Mutational analysis of a nanobody against a CHC2-type zinc finger protein

The target was the zinc finger CHC2-type domain-containing protein of [Eubacterium] siraeum, possibly a single domain of it.

Target sequence: MSFSKSKPSNYVTKEQIERARNVDMVEFLERTEGFSVKKSGNGYRCDVHDSLFITNDRKGWYWNSRDEGGNNAIAFCMKIYGQSFTEAVKSLCGDI

Starting nanobody, numbered sequentially along the chain: EVQLVESGGGVVQPGGSLRLSCAASGSTSGVLLMAWYRQAPGKQRELVALIFSNGFTKSADSVKGRFTISRVNAKDTVYLQMNSLRPEDTALYYCYMLLDLGDRNEKYWGQGTLVTVSS

Predicted structure:
Amino acid sequence: MSFSKSKPSNYVTKEQIERARNVDMVEFLERTEGFSVKKSGNGYRCDVHDSLFITNDRKGWYWNSRDEGGNNAIAFCMKIYGQSFTEAVKSLCGDI
Amino acid sequence: EVQLVESGGGVVQPGGSLRLSCAASGSTSGVLLMAWYRQAPGKQRELVALIFSNGFTKSADSVKGRFTISRVNAKDTVYLQMNSLRPEDTALYYCYMLLDLGDRNEKYWGQGTLVTVSS
Repeated sequence: MSFSKSKPSNYVTKEQIERARNVDMVEFLERTEGFSVKKSGNGYRCDVHDSLFITNDRKGWYWNSRDEGGNNAIAFCMKIYGQSFTEAVKSLCGDI
Repeated sequence: EVQLVESGGGVVQPGGSLRLSCAASGSTSGVLLMAWYRQAPGKQRELVALIFSNGFTKSADSVKGRFTISRVNAKDTVYLQMNSLRPEDTALYYCYMLLDLGDRNEKYWGQGTLVTVSS
């Protein structure tokens, strides 16, 4: 992914990618969507969307009713919000 | 491309046990999870159990304590250990694999293996 002039605003650093990859999915969903997310077995489940599961390391997710899933919040932003990779990384890293 | 081959289905009496297995072959780079689904006659296909590539598992409430999903060291083969089988467990059982490609998932289904629980 690249642009043709000046400092590419669409570029993200390796450090930004790592920070975004490690975002806590439970905190992200509570902050961004207002979802109530509760412990369920050795993982987590959203109350309102009870087919949305979060892995025990709080990074992976599977939304059974949509048949979509991902390893991290970047994937969630891309698949659920339709964001590009760089949009997702920047959104998850905050204002770096 | 991925192919999924299920085995282990059959006829068993109530209270019995079966072990299903699913072997994946082909390009399995990016596997997020593998799962077992089932479909009884006249019903919608439903999730039975899943296992993420990092080892996290989840089972449907209807089979908790009776069915266990597991995998051998590689992500290529998963098992469903089915204990204390009941007539309502009778269904066609499908292996499912979901790949995370970042902006989209790729989905693969086996052809199914039949489990019949009857006296």

All structures and effects on binding described here come from computation rather than experiment.

The first variant combined Leu50Phe, Phe56Arg, Thr57Ile and Tyr96His. Leu50 had packed against target Tyr62, and Phe56 against target Asn42, Gly43 and Thr55. Thr57 had grazed target Asn42, and Tyr96 had hydrogen-bonded to target Asp67. The combination was predicted to be neutral, and the starting design remained the running best. Phe50 additionally reached target Phe53, Arg56 formed a salt bridge with target Asp57, and His96 kept the bond to Asp67. Weakened contacts at binder Tyr37 and Asp100 may have offset the gains.

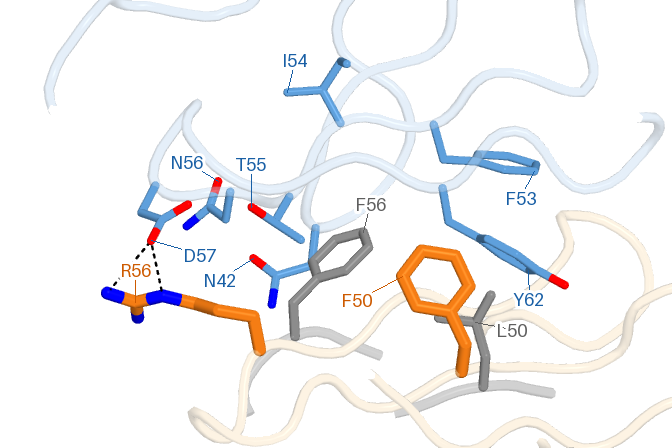
Phe56Arg and Leu50Phe near target Phe53, Thr55, Asp57 and Tyr62, with old side chains in gray, new ones in orange and target residues in blue. These views use one predicted model apiece and draw its polar contacts as dashes; the text follows the consensus of the predictions, so the two can differ.

Tyr96Glu alone replaced the CDR3 residue bonded to target Asp67. Predicted affinity decreased sharply. Glu96 put a negative charge beside Asp67, probably exchanging a hydrogen bond for repulsion, and binder Asp100 lost its contacts with target Gly70 and Asn71.

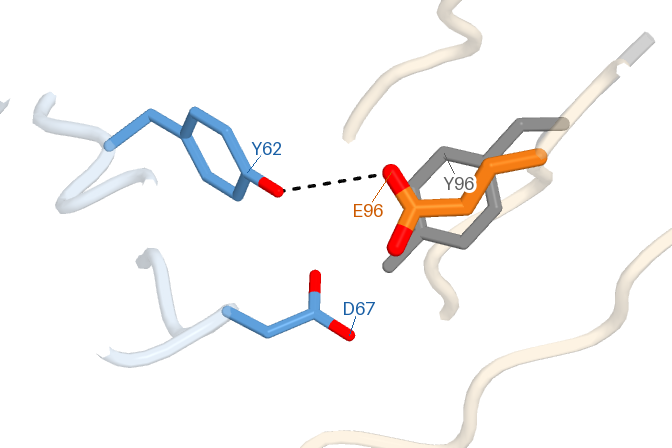
Tyr96Glu with target Tyr62 and Asp67.

Phe52Leu was paired with Arg104Pro. In CDR2, Phe52 had rested on target Thr55, Trp61 and Tyr62, whereas Arg104 in CDR3 had only brushed target Lys79. The pair was predicted to be strongly deleterious, and no reliable binding mode emerged. Either the loss of aromatic packing or a proline constraint on CDR3 could have contributed.

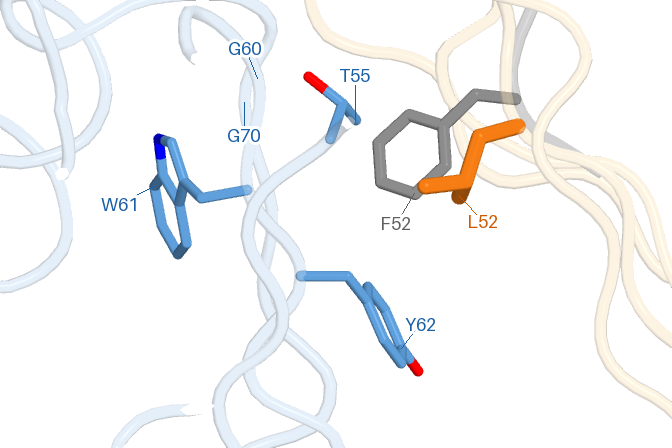
Phe52Leu with target Thr55, Trp61 and Tyr62.

Another variant carried Asn54Tyr, Phe56Glu, Lys58Val and Asn105Lys. Binder Asn54, Lys58 and Asn105 had hydrogen-bonded to target Asp57, Ser40 and the Gly69 backbone, respectively, and Phe56 had covered target Asn42, Gly43 and Thr55. The set was predicted to destabilize the complex greatly, and the nanobody could not be placed with confidence. Glu56 near target Asp57 and Lys105 near target Lys79 may have introduced repulsion, but neither was tested alone.

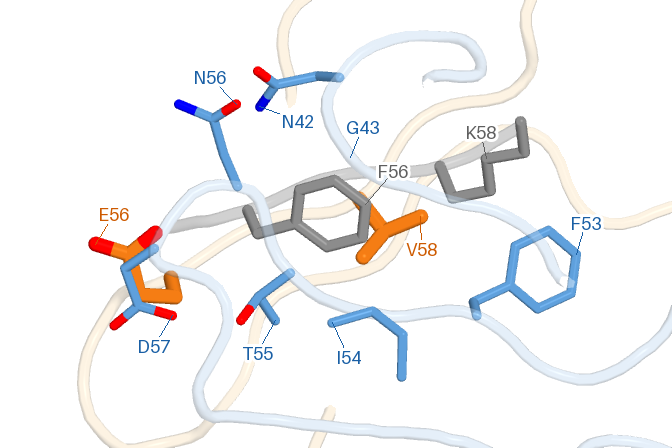
Phe56Glu and Lys58Val with target Asn42, Phe53, Thr55 and Asp57.

Phe52Asp changed only the residue lying on target Thr55, Trp61 and Tyr62. A large decrease in predicted affinity followed, with no dependable model of the complex. A short, charged side chain was probably costly to bury against this partly aromatic surface.

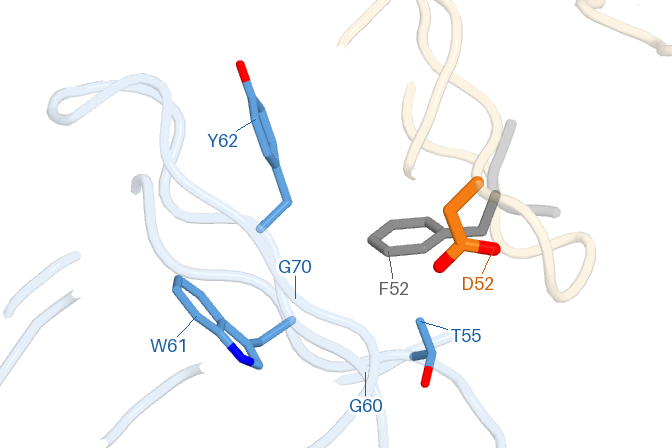
Phe52Asp with target Thr55, Trp61 and Tyr62.

Phe52Leu was then combined with Asp103Tyr, altering the same packing residue and an aspartate that had made marginal contact with target Met78 and Lys79. This variant was predicted to be highly deleterious and also lacked a credible binding mode. The recurrence suggested that Leu52 was poorly tolerated in the starting background, although it was never tested singly.

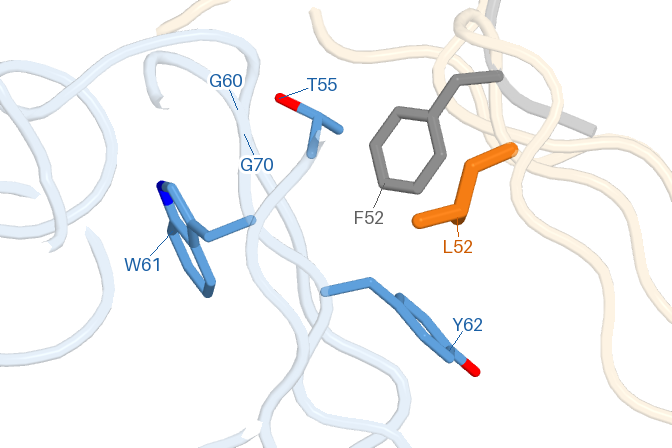
Phe52Leu near target Thr55, Gly60, Trp61 and Tyr62.

Tyr96Val and Asp100Glu were introduced together. Tyr96 had bonded to target Asp67, while Asp100 had contacted target Gly70 and Asn71 and formed a salt bridge with Lys79. Predicted affinity fell steeply, leaving the arrangement of the complex uncertain. Valine could not supply the hydrogen bond to Asp67, a plausible but unisolated cause.

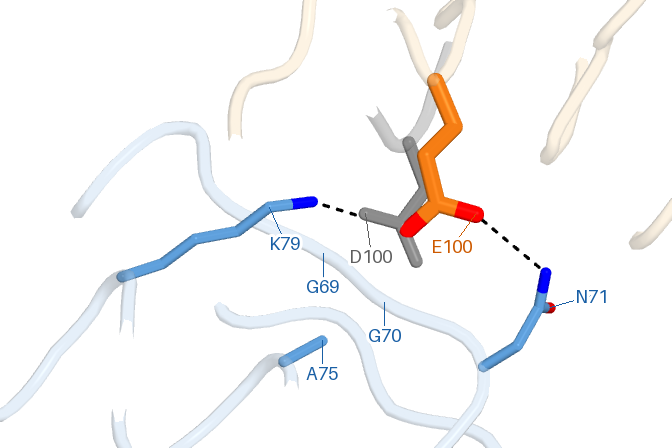
Asp100Glu with target Gly70, Asn71 and Lys79.

Tyr96Phe removed just the hydroxyl group that had bonded to target Asp67. It was predicted to be deleterious, though less so than Tyr96Glu. The ring made only slight contact with target Tyr62 and Asp67, and binder Asp100 again lost target Gly70 and Asn71. Together with the neutral variant containing His96, this suggested that position 96 needed a hydrogen-bond donor.

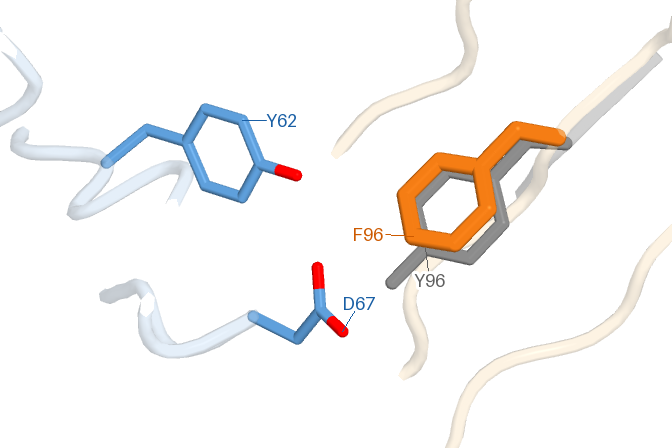
Tyr96Phe with target Tyr62 and Asp67.

The next variant comprised Phe56Pro, Lys58Tyr, Asp100Glu and Asp103Tyr. Phe56 had lain against target Asn42, Gly43 and Thr55, and Lys58 had contacted target Ser40 and Phe53 while sitting near the like-charged Arg45. Asp100 had paired with target Lys79, which Asp103 had skimmed. Predicted affinity increased, and all four mutations entered the running best. Tyr58 packed against target Gly43 and Phe53 and bonded to the backbone of Tyr44 and Ile54. Pro56 met target Thr55 and Asn56, Glu100 kept the salt bridge, and Tyr103 lay against target Ile74, Ala75, Met78 and Phe85. Relief of charge repulsion and added aromatic packing were likely contributors, though their shares could not be separated.

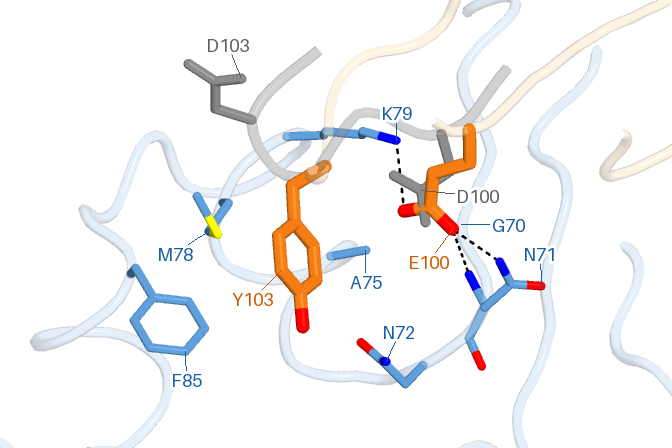
Asp100Glu and Asp103Tyr with target Asn71, Ala75, Met78, Lys79 and Phe85.

On this background, Phe52Leu was tested with Asn105Tyr. Phe52 had been touching target Phe53, Thr55, Trp61 and Tyr62, and Asn105 had bonded to the target Gly69 backbone. The pair was predicted to be beneficial and was carried forward. Leu52 settled against target Thr55 and Gly60, while Tyr105 packed against target Glu68 and Lys79 and hydrogen-bonded to the latter. Because both earlier Leu52 variants had fared poorly, its tolerance here probably depended on Tyr105 or the remodelled CDR2.

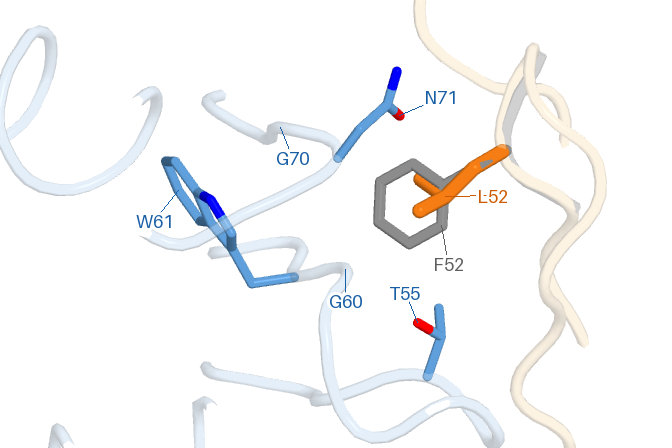
Phe52Leu with target Thr55, Gly60 and Trp61, the previous binder superposed on the new pose.

Leu32Gly, Pro56Lys, Tyr58Lys and Lys107Arg followed. Leu32 in CDR1 had grazed target Gly69 and Lys79, and Pro56 had touched target Thr55 and Asp57. Tyr58 had contacted target Ser40, Gly43, Phe53 and Thr55, and Lys107 had formed a salt bridge with target Asp67. The variant was predicted to be severely destabilizing and yielded no trustworthy complex. Losing the Tyr58 ring and returning positive charge near target Arg45 was one possible cause.

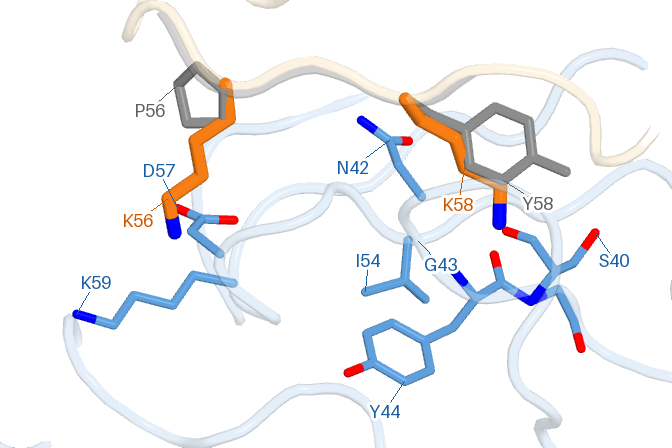
Tyr58Lys and Pro56Lys with target Ser40, Arg45, Asp57 and Lys59, the variant superposed on the earlier design's pose.

Glu100Asp restored the original residue at the salt bridge with target Lys79. It was predicted to stabilize the complex and joined the running best. The bridge persisted, and binder Leu32, Tyr37 and Asp61 gained contacts with target Gly70, Asn64 and Ser40, respectively, although Tyr105 lost its hydrogen bond to Lys79. The shorter side chain may have let the nanobody seat better, but its own contacts did not explain the gain.

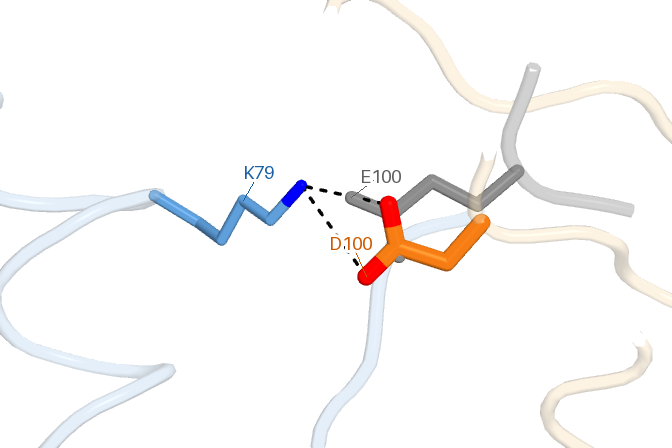
Glu100Asp with target Lys79.

A further variant combined Leu52Phe, Pro56Ser, Tyr58Lys and Tyr105Asn. Leu52, Pro56 and Tyr58 had all packed around target Thr55, and Tyr105 against target Glu68, Gly69 and Lys79. Predicted affinity dropped substantially, and the binding mode shifted. Phe52 regained target Trp61 and Tyr62, and Ser56 bonded to the target Asn56 backbone. Lys58 and Asn105 kept hydrogen bonds but covered less of the target than the tyrosines had, which may account for the loss.

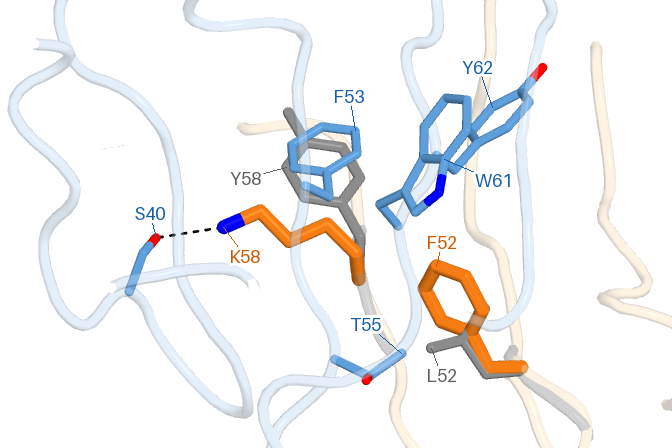
Tyr58Lys and Leu52Phe with target Ser40, Phe53, Thr55 and Trp61, the previous binder superposed on the new pose.

Leu52Phe and Tyr58Lys were also tested as a pair, replacing the leucine on target Thr55 and Gly60 and the tyrosine spanning target Ser40, Gly43, Phe53 and Thr55. The effect was predicted to be strongly deleterious. Phe52 reached further, to target Trp61, Gly70 and Asn71, and Lys58 still contacted Ser40, Gly43 and Phe53. Binder Asn54 lost target Asn71, and a backbone pairing between binder Ser59 and target Asn42 broke, but the contacts did not readily explain so large a decline.

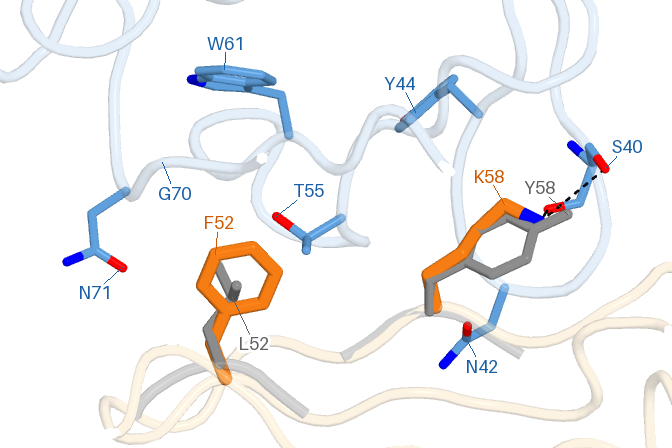
Tyr58Lys and Leu52Phe with target Ser40, Asn42, Thr55, Trp61 and Asn71.

Leu33Ala, Leu52Phe, Asn54Gly and Leu98Gln were made together. Leu33 and Leu98 had both packed against target Tyr62, with Leu98 also meeting Asp67 and Glu68. Leu52 had touched target Thr55 and Gly60, and Asn54 target Asn71. The mutations were predicted to destabilize the complex heavily, and no convincing placement was found. Stripping hydrophobic cover from Tyr62 was a likely factor, though it was not tested separately.

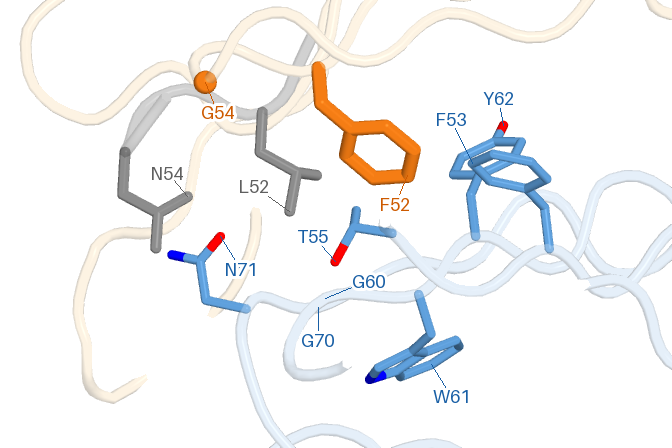
Leu52Phe and Asn54Gly with target Thr55, Gly60, Tyr62 and Asn71.

Tyr58Ser, Asp100Tyr, Tyr105His and Lys107Asn altered the tyrosines lying on target Phe53 and Glu68 and the residues forming salt bridges with target Lys79 and Asp67. The decrease in predicted affinity was large. The nanobody was modelled on a different surface, with Tyr100 against target Glu87 and Ser91 and His105 among target Phe28, Gln83, Ser91 and Asp95. These contacts probably reflected the loss of the original anchors rather than a useful alternative site.

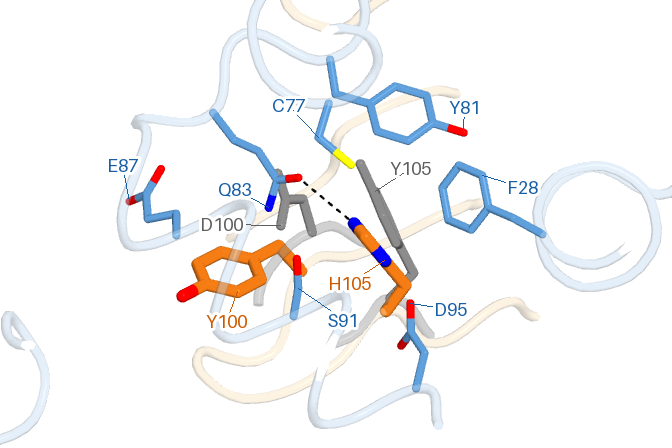
Tyr105His and Asp100Tyr with target Phe28, Gln83, Glu87, Ser91 and Asp95, the previous binder superposed on the new pose.

Tyr58Lys alone replaced the tyrosine that had bonded to target Ser40 and packed against target Gly43, Phe53 and Thr55. It was predicted to be highly deleterious, with no reliable binding mode. This mutation could therefore have sufficed for the losses in the other Tyr58Lys variants. Lysine probably packed less well than the ring and was disfavored near target Arg45.

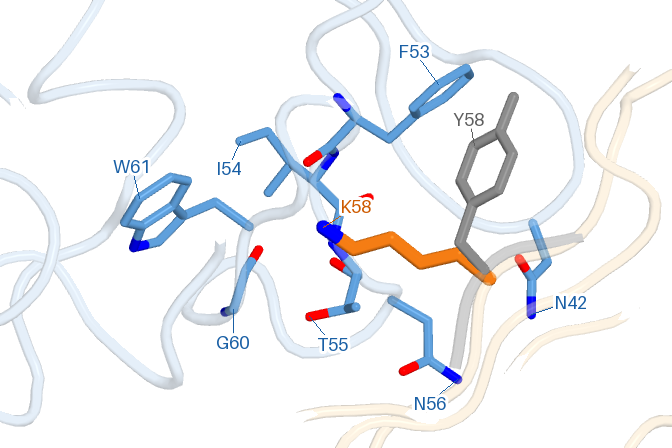
Tyr58Lys with target Asn42, Phe53 and Thr55, the variant superposed on the earlier design's pose.

The best design overall was the Glu100Asp variant, which differed from the start by Phe52Leu, Phe56Pro, Lys58Tyr, Asp103Tyr and Asn105Tyr. Its predicted affinity was far higher than that of the starting nanobody, and its interface was modelled with confidence.

Best design: EVQLVESGGGVVQPGGSLRLSCAASGSTSGVLLMAWYRQAPGKQRELVALILSNGPTYSADSVKGRFTISRVNAKDTVYLQMNSLRPEDTALYYCYMLLDLGYRYEKYWGQGTLVTVSS

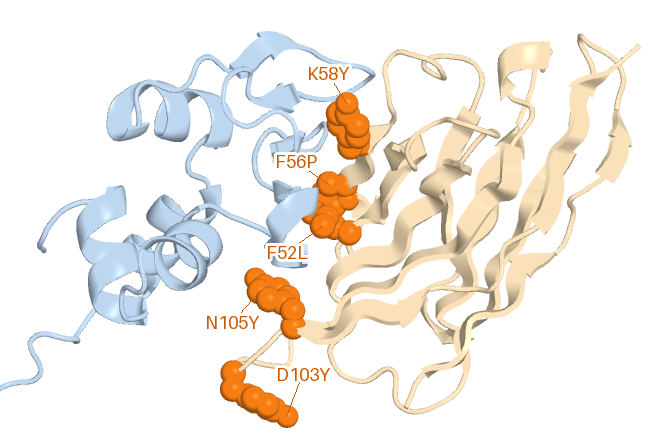
The final complex, with the target in pale blue, the binder in pale orange and side chains that differ from the start as orange spheres.

Single mutations gave the firmest guidance. The predictions favored tyrosine at binder position 58 against target Ser40, Gly43, Phe53 and Thr55, a hydrogen-bond donor such as tyrosine at 96 facing target Asp67, and aspartate over glutamate at 100 opposite target Lys79. They disfavored lysine at 58, acidic residues at 52 or 96, and removal of the Tyr96 hydroxyl.

Combined mutations, less conclusively, favored keeping Leu33 and Leu98 over target Tyr62, Lys107 paired with target Asp67, Pro56 beside target Thr55, and Tyr105 against target Glu68 and Lys79. Position 52 appeared to need a hydrophobic side chain, with leucine favored only alongside the other retained mutations. Tyr103 was retained but was not part of the final modelled interface, so its value remained uncertain.